# Tuning a Minibinder Against Archaeal Ribonuclease P Protein Component 4

The target is archaeal ribonuclease P protein component 4.

Target sequence: MKHAKWQQIALERIYRLFELAQQELEKHPQRSKRYVNIALEISKKARARIPDELKTSYCKSCHAYLADGKNADVKKIGRITFVKCRGCGFERKTGRKRGGSEKNGHN

Starting binder sequence: DVENFIDLEKFIVKNAKEVVGEFDDERLSRRLMRSIRRLTRRFRRLAKKKDLIRMFLTIFKMLDKIIEFLDKIFN

In silico complex, binder last:
């Protein structure tokens, strides 16, 4: 149904919204969260996947843009990145495992 | 798909209204909201025709107007 060109159109706007969210994070965190919410809704309704490199830049629970040392704690252990949102306490791990033996949708 | 795009359009319009309320620039805010109203009327016509391609493009034109507004506020 969707063409690769349409996904590129959506992805360009998703990246721009995350840039705006980063720019606004310190002075206006609620505005920052709004831009993340817009990007996530575009991803959901237009079926445009959030790039993997952005997946650690927002909290899946409260949708805050996450900056290590400011409102998030980021820890890297091997190939796995652990991210904790200071605002709501949500914790998440991302990374690549060899073999891929565990196929879980858990947080 | 038609329903998903209708939901997205409503979400974008809601966020445009909230964004203009966050800044003290009446001229840019009126300009943004005029553009959003015009695009909303077009979107409604396209939704009646179930023209998914043009509905998709119209939603992103609305988003581009919001981003242009923010760029002018910040620059």
């Amino acid at each position: 149904m969707k063409h690769a060109k349409w996904q590129q159109i959506a992805l360009e706007r998703i990246y721009r919204l995350f840039e705006l969210a980063q720019q606004e994070l310190e002075k206006h965190p609620q505005r920052s969260k709004r831009y993340v919410n817009i990007a996530l809704e575009i991803s959901k309704k237009a079926r445009a996947r959030i790039p993997d490199e952005l997946k650690t830049s927002y909290c899946k629970s409260c949708h805050a843009y996450l900056a290590d040392g400011k409102n998030a704690d980021v820890k890297k252990i091997g190939r796995i990145t652990f991210v904790k949102c200071r605002g709501c306490g949500f914790e998440r791990k991302t990374g690549r495992k060899r073999g891929g033996s565990e196929k879980n949708g858990h947080n | 798909d038609v329903e998903n795009f209708i939901d997205l359009e409503k979400f974008i319009v809601k966020n445009a209204k909230e964004v203009v309320g966050e800044f003290d620039d009446e001229r840019l805010s009126r300009r943004l909201m005029r553009s959003i109203r015009r695009l909303t009327r077009r979107f409604r016509r396209l939704a009646k025709k179930k023209d998914l391609i043009r509905m998709f493009l119209t939603i992103f034109k609305m988003l581009d107007k919001i981003i242009e507004f923010l760029d002018k506020i910040f620059n």

All structures and binding effects here are model predictions, and experiments might show something different.

1. The first variant combines Leu8→Met, Phe56→Tyr and Asp64→Asn, and is predicted to impair binding relative to the current lead, which is the starting binder. In the binder's first helix, Leu8 rests against the target's Glu41, Ile42 and Lys45, whereas Met keeps only Lys45. In the third helix, Tyr56 retains the contact with target Trp6, hydrogen-bonds to its backbone and reaches Ala46, but neutral Asn64 gives up the salt bridge to target Arg13. The losses appear to outweigh the gains, though no single mutation can be blamed. The lead stays.

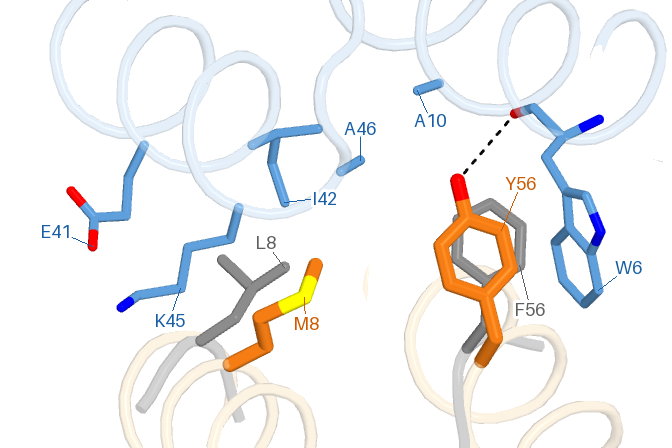
Phe56→Tyr and Leu8→Met near target Trp6, Glu41, Ile42 and Lys45, with old side chains in gray, new ones in orange and target residues in blue. These views use one predicted model apiece and draw its polar contacts as dashes; the text follows the consensus of the predictions, so the two can differ.

2. With Phe11→Lys in place, the binder is predicted to hold the target far more loosely. The Phe11 ring, in the first helix, lies across the target's Asn37, Ile38 and Glu41, and with Lys the model cannot place the binder reliably. A flexible, charged chain is probably a poor substitute for a broad nonpolar surface, even with an acidic partner nearby. Phe11 is retained.

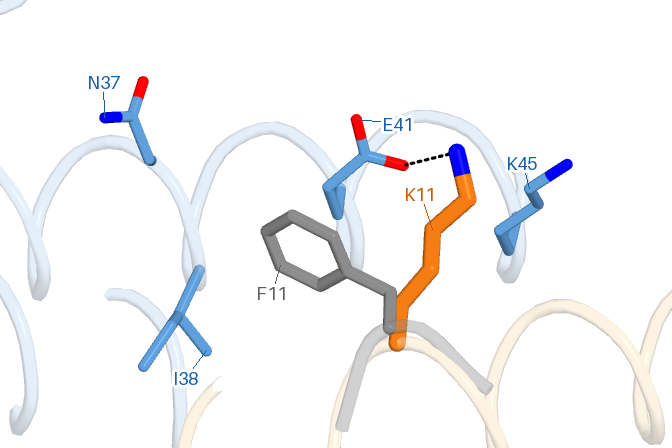
Phe11→Lys beside target Asn37, Ile38, Glu41 and Lys45.

3. One would expect the Ile12→Glu variant to bind much more weakly than the current lead. Ile12 only grazes the target's Ile38, yet replacing it leaves no trustworthy model of the complex. So small a contact hardly explains the loss; Ile12 may help hold the binder's helices together, a role that a charged residue fills badly. The mutation is dropped.

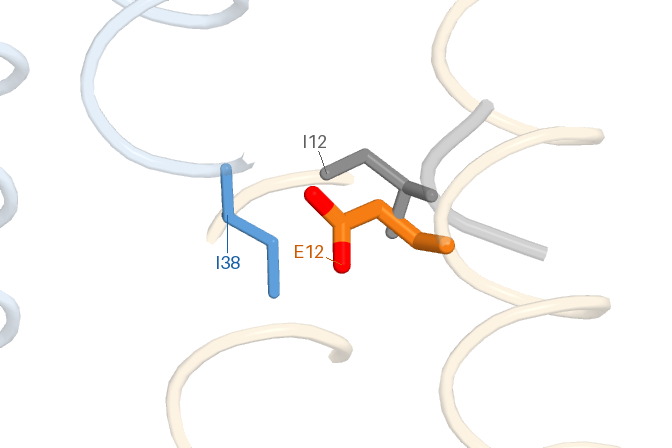
Ile12→Glu next to target Ile38.

4. Leu8→Val is likely to be very detrimental to binding. The shorter side chain still meets the target's Lys45 but no longer reaches Glu41 or Ile42. Nearby, the binder's Asp7 loses its salt bridge to Lys45, and Asn4 and Phe11 also lose some packing. Nonpolar character alone is evidently not enough, and the reach and shape of Leu seem to matter. Leu8 stays.

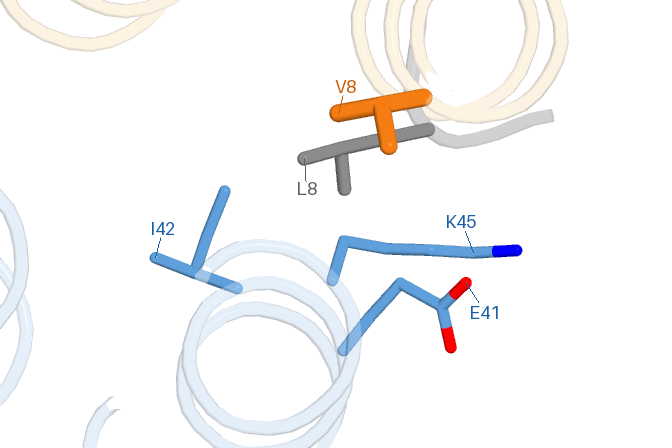
Leu8→Val facing target Glu41, Ile42 and Lys45.

5. Once Leu52→Pro is introduced, the modelled binder grips the target more tightly. Leu52, in the third helix, has no stable contact with the target, and Pro only brushes the target's Trp6, so the contacts do not account for the gain. Proline restricts the backbone and is often well suited to the first turn of a helix, which may be its role here. This variant becomes the current lead.

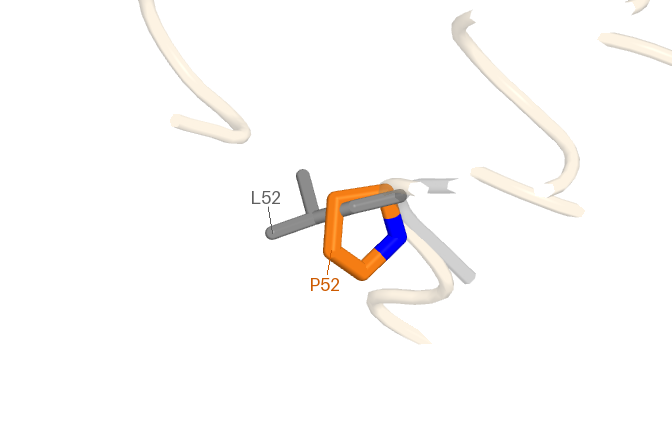
Leu52→Pro, with no target residue close enough to be drawn.

6. The Phe11→Tyr variant would be expected to bind more weakly than the current lead. Tyr covers the same target residues as Phe, namely Asn37, Ile38 and Glu41, so the contacts offer no clear explanation. Its hydroxyl may lose contact with water without finding a hydrogen-bond partner. Taken with the Lys result, this suggests a preference for a wholly nonpolar ring, and Phe11 remains.

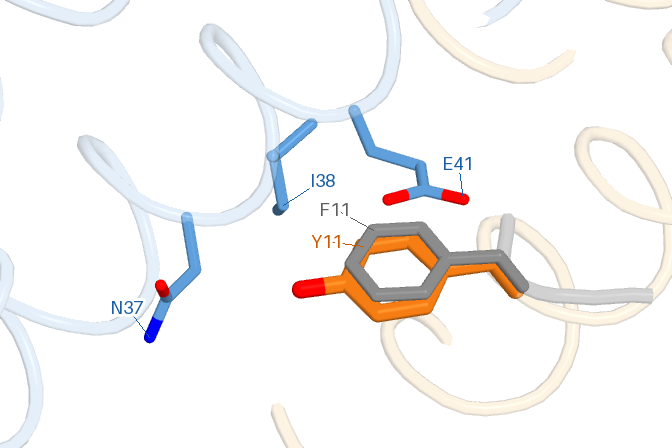
Phe11→Tyr against target Asn37, Ile38 and Glu41.

7. Leu8→Glu is predicted to be highly damaging to binding. The contacts of Leu with the target's Glu41, Ile42 and Lys45 give way to a complex that cannot be modelled with confidence. A carboxylate could in principle pair with Lys45, but it would also sit beside nonpolar Ile42 and like-charged Glu41, which is probably costly. The lead is unchanged.

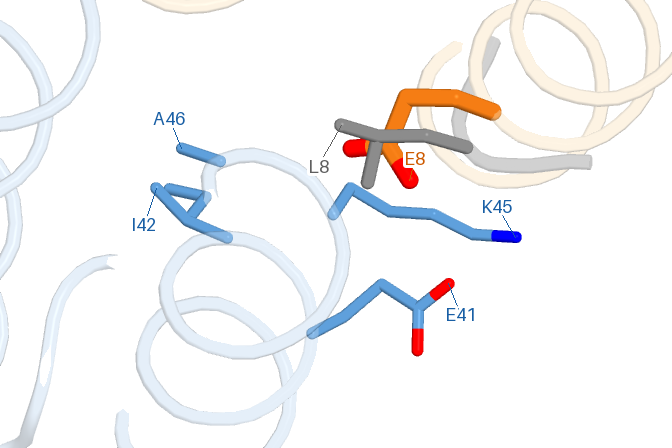
Leu8→Glu near target Glu41, Ile42, Lys45 and Ala46.

8. Carrying Asp64→Ala, the binder is computed to hold the target more loosely. Asp64 forms a salt bridge from the third helix to the target's Arg13, which Ala scarcely reaches. Asn loses the same bridge in the first variant, and this single mutation supports the inference that the negative charge is useful. Asp64 is kept.

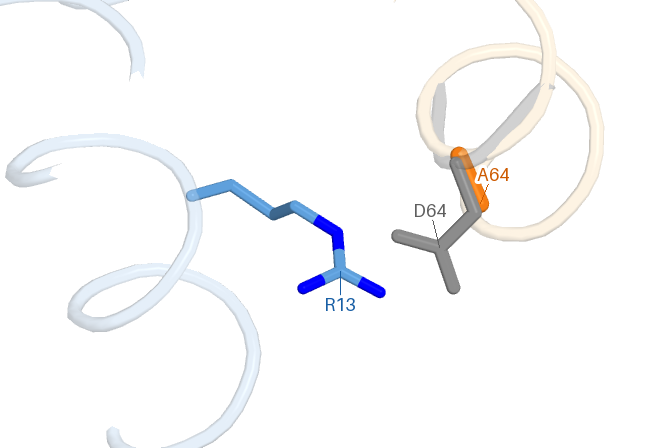
Asp64→Ala opposite target Arg13.

9. One would expect the Asn4→Asp variant to bind about as tightly as the current lead. Near the start of the first helix, Asp keeps the packing of Asn against the target's Lys45 and adds a salt bridge to it. Lys45 already pairs with the binder's Asp7, so another acidic partner may have little to offer. The mutation is not carried forward.

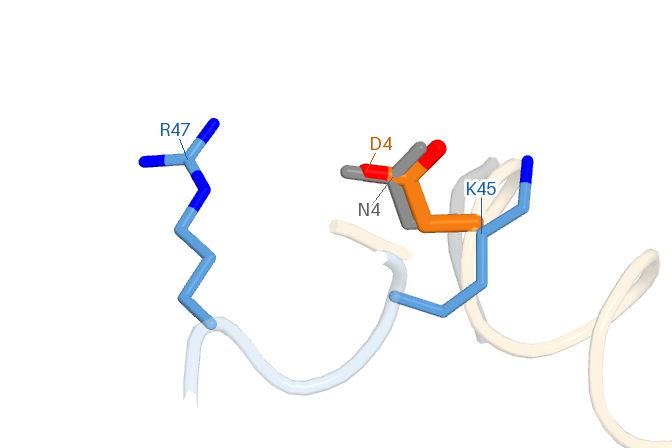
Asn4→Asp near target Lys45 and Arg47.

10. Ile53→Glu is likely to benefit binding relative to the current lead. Both side chains lie against the target's Trp6, so no new contact explains the improvement. The methylene groups of Glu may preserve the packing while its carboxylate faces water, and a negative charge could suit both the start of the third helix and the target's basic N-terminal region. Glu53 joins Pro52 in the new lead.

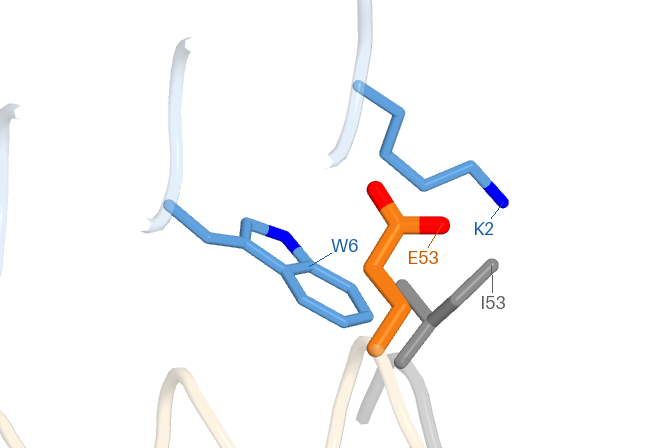
Ile53→Glu near target Lys2 and Trp6.

11. When Leu8→Ile, Phe11→Tyr and Phe56→Trp are made together, predicted binding is looser. Ile8 keeps the target's Ile42 and Lys45 but loses Glu41, while Tyr11 makes the same contacts as Phe. Trp56 stays on the target's Trp6 and trades Ile9 for Lys45 and Ala46, and the binder's Phe60 shifts from Arg13 toward Trp6. Since Tyr11 is unfavorable alone, the effects of the other two mutations remain uncertain. None is adopted.

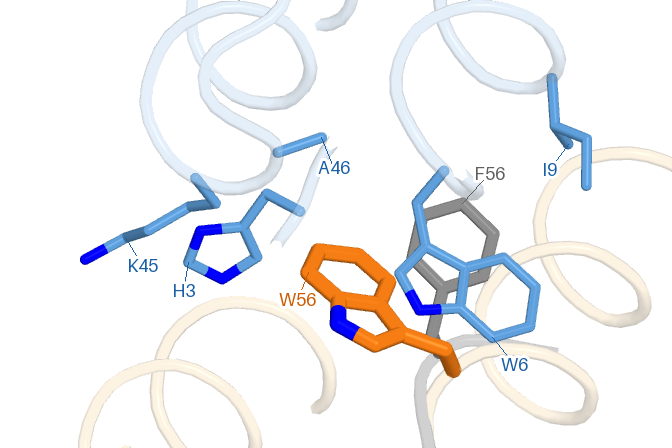
Phe56→Trp among target His3, Trp6, Ile9, Lys45 and Ala46.

12. The Ile67→Asp variant is expected to bind far more weakly than the current lead. Ile67, in the third helix, leans on the target's Arg16, whereas Asp abandons that contact for a salt bridge with Arg13. The binder's Phe60 also loses target Ile42, and its Asn15 loses a hydrogen bond to target Arg34. The new ion pair apparently cannot repay the lost packing, and Asp is also a poorer helix former. Ile67 stays.

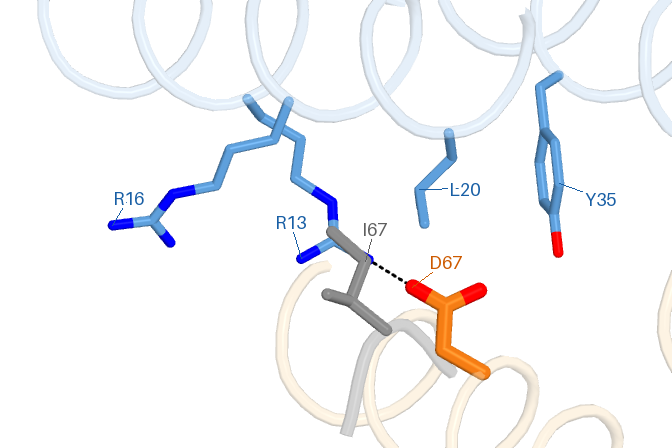
Ile67→Asp near target Arg13, Arg16, Leu20 and Tyr35.

13. Lys61→Arg is likely to be roughly neutral for binding. Neither side chain makes a lasting contact with the target from this position in the third helix, and the positive charge is conserved, so the interface presumably changes little. The lead keeps Lys61.

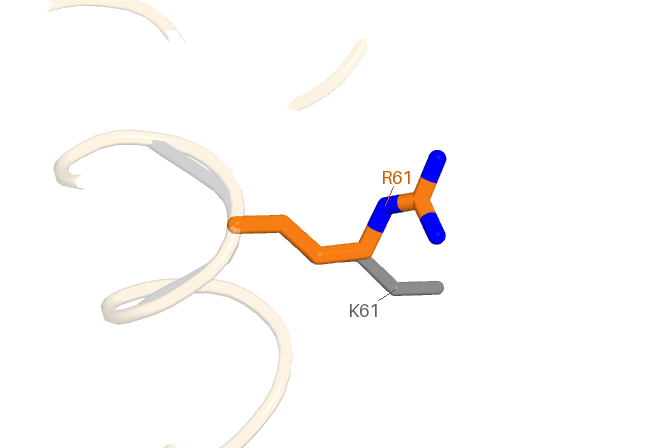
Lys61→Arg, with no target residue near enough to be shown.

14. With Phe23→Thr, Asp71→Trp and Phe74→Trp together, the binder is predicted to hold the target much more loosely. In the loop after the first helix, Thr23 loses the packing of Phe against the target's Arg31. Late in the third helix, Trp71 forfeits the salt bridge to target Arg16 and only skims Gln23, while Trp74 gains a hydrogen bond to target Glu24 but leaves Leu20. Any of these losses could contribute, and all three mutations are discarded.

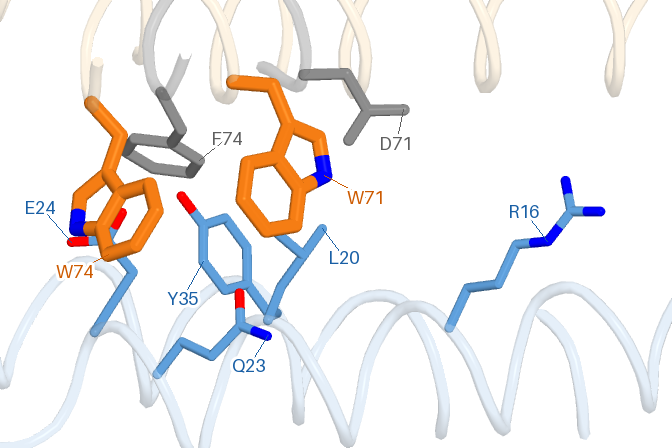
Phe74→Trp and Asp71→Trp near target Arg16, Leu20, Gln23, Glu24 and Tyr35.

15. One would expect the Asp1→Trp variant to bind much more weakly than the current lead. At the binder's N-terminus, Asp makes only glancing contact with the target's His3, Trp6 and Arg47, whereas Trp packs against these and Ala46. The added contacts do not explain the result. Perhaps the negative charge is helpful near this basic patch, or the bulky ring is hard to accommodate. Asp1 remains.

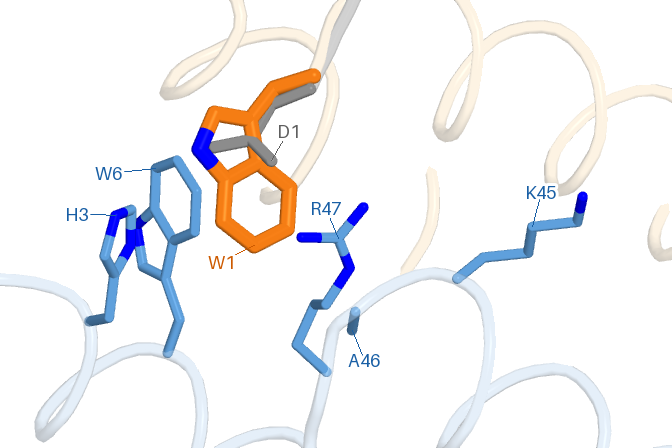
Asp1→Trp beside target His3, Trp6, Lys45, Ala46 and Arg47.

16. Glu22→Val is predicted to harm binding severely. At the end of the first helix, Glu22 forms salt bridges with the target's Arg31 and Arg34, along with packing and a backbone hydrogen bond to Arg31. With Val, the binder's placement becomes uncertain. A short, uncharged side chain cannot pair with either arginine, which suggests that Glu22 anchors this end of the interface. It is retained.

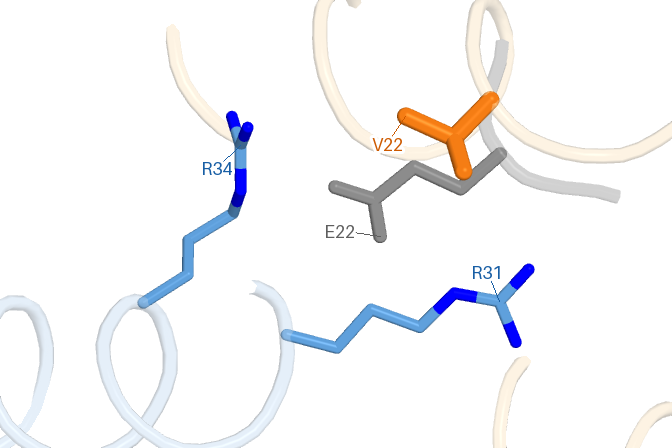
Glu22→Val facing target Arg31 and Arg34.

17. Once Glu26→Arg, Leu57→Asn and Phe74→Leu are combined, the binder is computed to hold the target more tightly. Position 26, in the second helix, has no persistent target contact before or after, and Asn57 drops a faint contact with the target's Ile9. Leu74 keeps target Glu24 but releases Leu20, which the binder's Leu70 now packs against. The binder's Leu63 also settles on target Ile42, while its Glu22 loses the salt bridge to Arg31. Better seating of the third helix may be responsible, but no one mutation can be credited. All three enter the current lead.

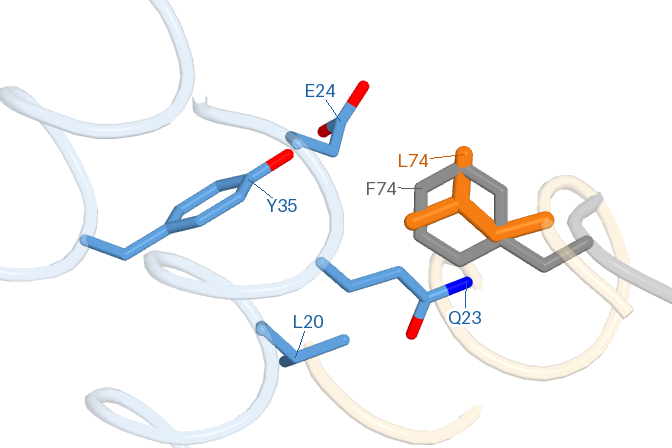
Phe74→Leu near target Leu20, Gln23, Glu24 and Tyr35.

18. The variant with Val19→Glu, Pro52→Ala and Phe60→Tyr would be expected to bind far more weakly than the current lead. Val19 has only marginal contact with the target's Arg34, whereas Glu forms a salt bridge with it and a hydrogen bond to Tyr35. Meanwhile the binder's Asn15 loses its hydrogen bond to Arg34, and Glu22 exchanges its backbone bond to Arg31 for a salt bridge. Ala52 grazes target Trp6 as Pro does, and Tyr60 keeps the contacts of Phe with target Ile9, Ala10, Arg13 and Ile42. Polar groups in sheltered sites, or the loss of the proline, could explain the result, but the causes cannot be separated. The lead stands.

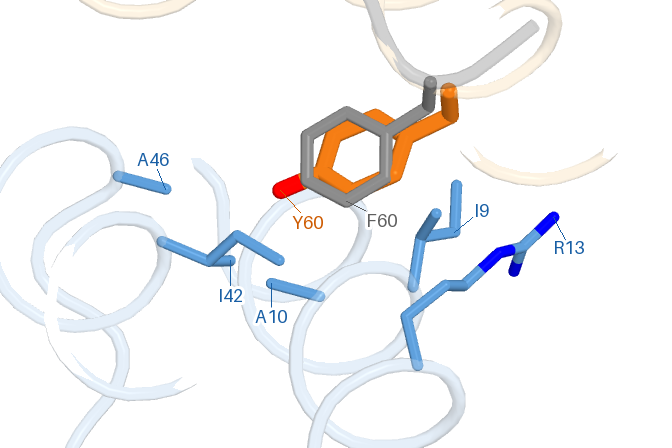
Phe60→Tyr among target Ile9, Ala10, Arg13, Ile42 and Ala46.

The best design overall is variant 17, which carries Glu26→Arg, Leu52→Pro, Ile53→Glu, Leu57→Asn and Phe74→Leu. Its interface is modelled with confidence, and it is predicted to bind far better than the starting binder.

Final binder sequence: DVENFIDLEKFIVKNAKEVVGEFDDRRLSRRLMRSIRRLTRRFRRLAKKKDPERMFNTIFKMLDKIIEFLDKILN

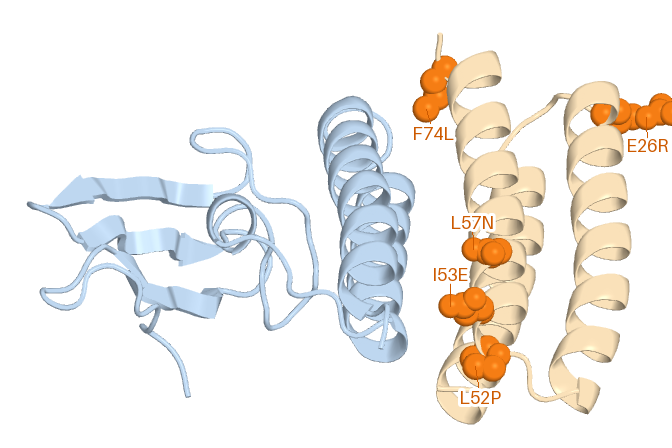
The final complex, with the target in pale blue, the binder in pale orange and the side chains that differ from the start as orange spheres.

Against this target, the predictions favor a pair of helices with well-fitted nonpolar side chains. The binder's first helix does best with Leu8 against the target's Glu41, Ile42 and Lys45, Phe11 across Asn37, Ile38 and Glu41, and Ile12 beside them. In the third helix, Ile67 is preferred to Asp against target Arg16. Phe56 and Phe60 cover the target's Trp6, Ile9 and Ile42, although their replacements are tested only in combinations.

Around this packing, the predictions favor acidic residues facing the target's basic ones, most clearly Glu22 at Arg31 and Arg34, and Asp64 at Arg13. The final model also pairs the binder's Asp7, Glu18 and Asp71 with target Lys45, Arg34 and Arg16, respectively. The gains come at the margins, from Pro52 and Glu53 near the start of the third helix and from Arg26, Asn57 and Leu74 as a group.

The changes to avoid are charges at binder positions 8, 11, 12 and 67, a shorter side chain at 8, a hydroxyl on the ring at 11, Trp at 1, and removal of the acids at 22 and 64. An extra salt bridge or a larger contact surface does not by itself improve predicted binding.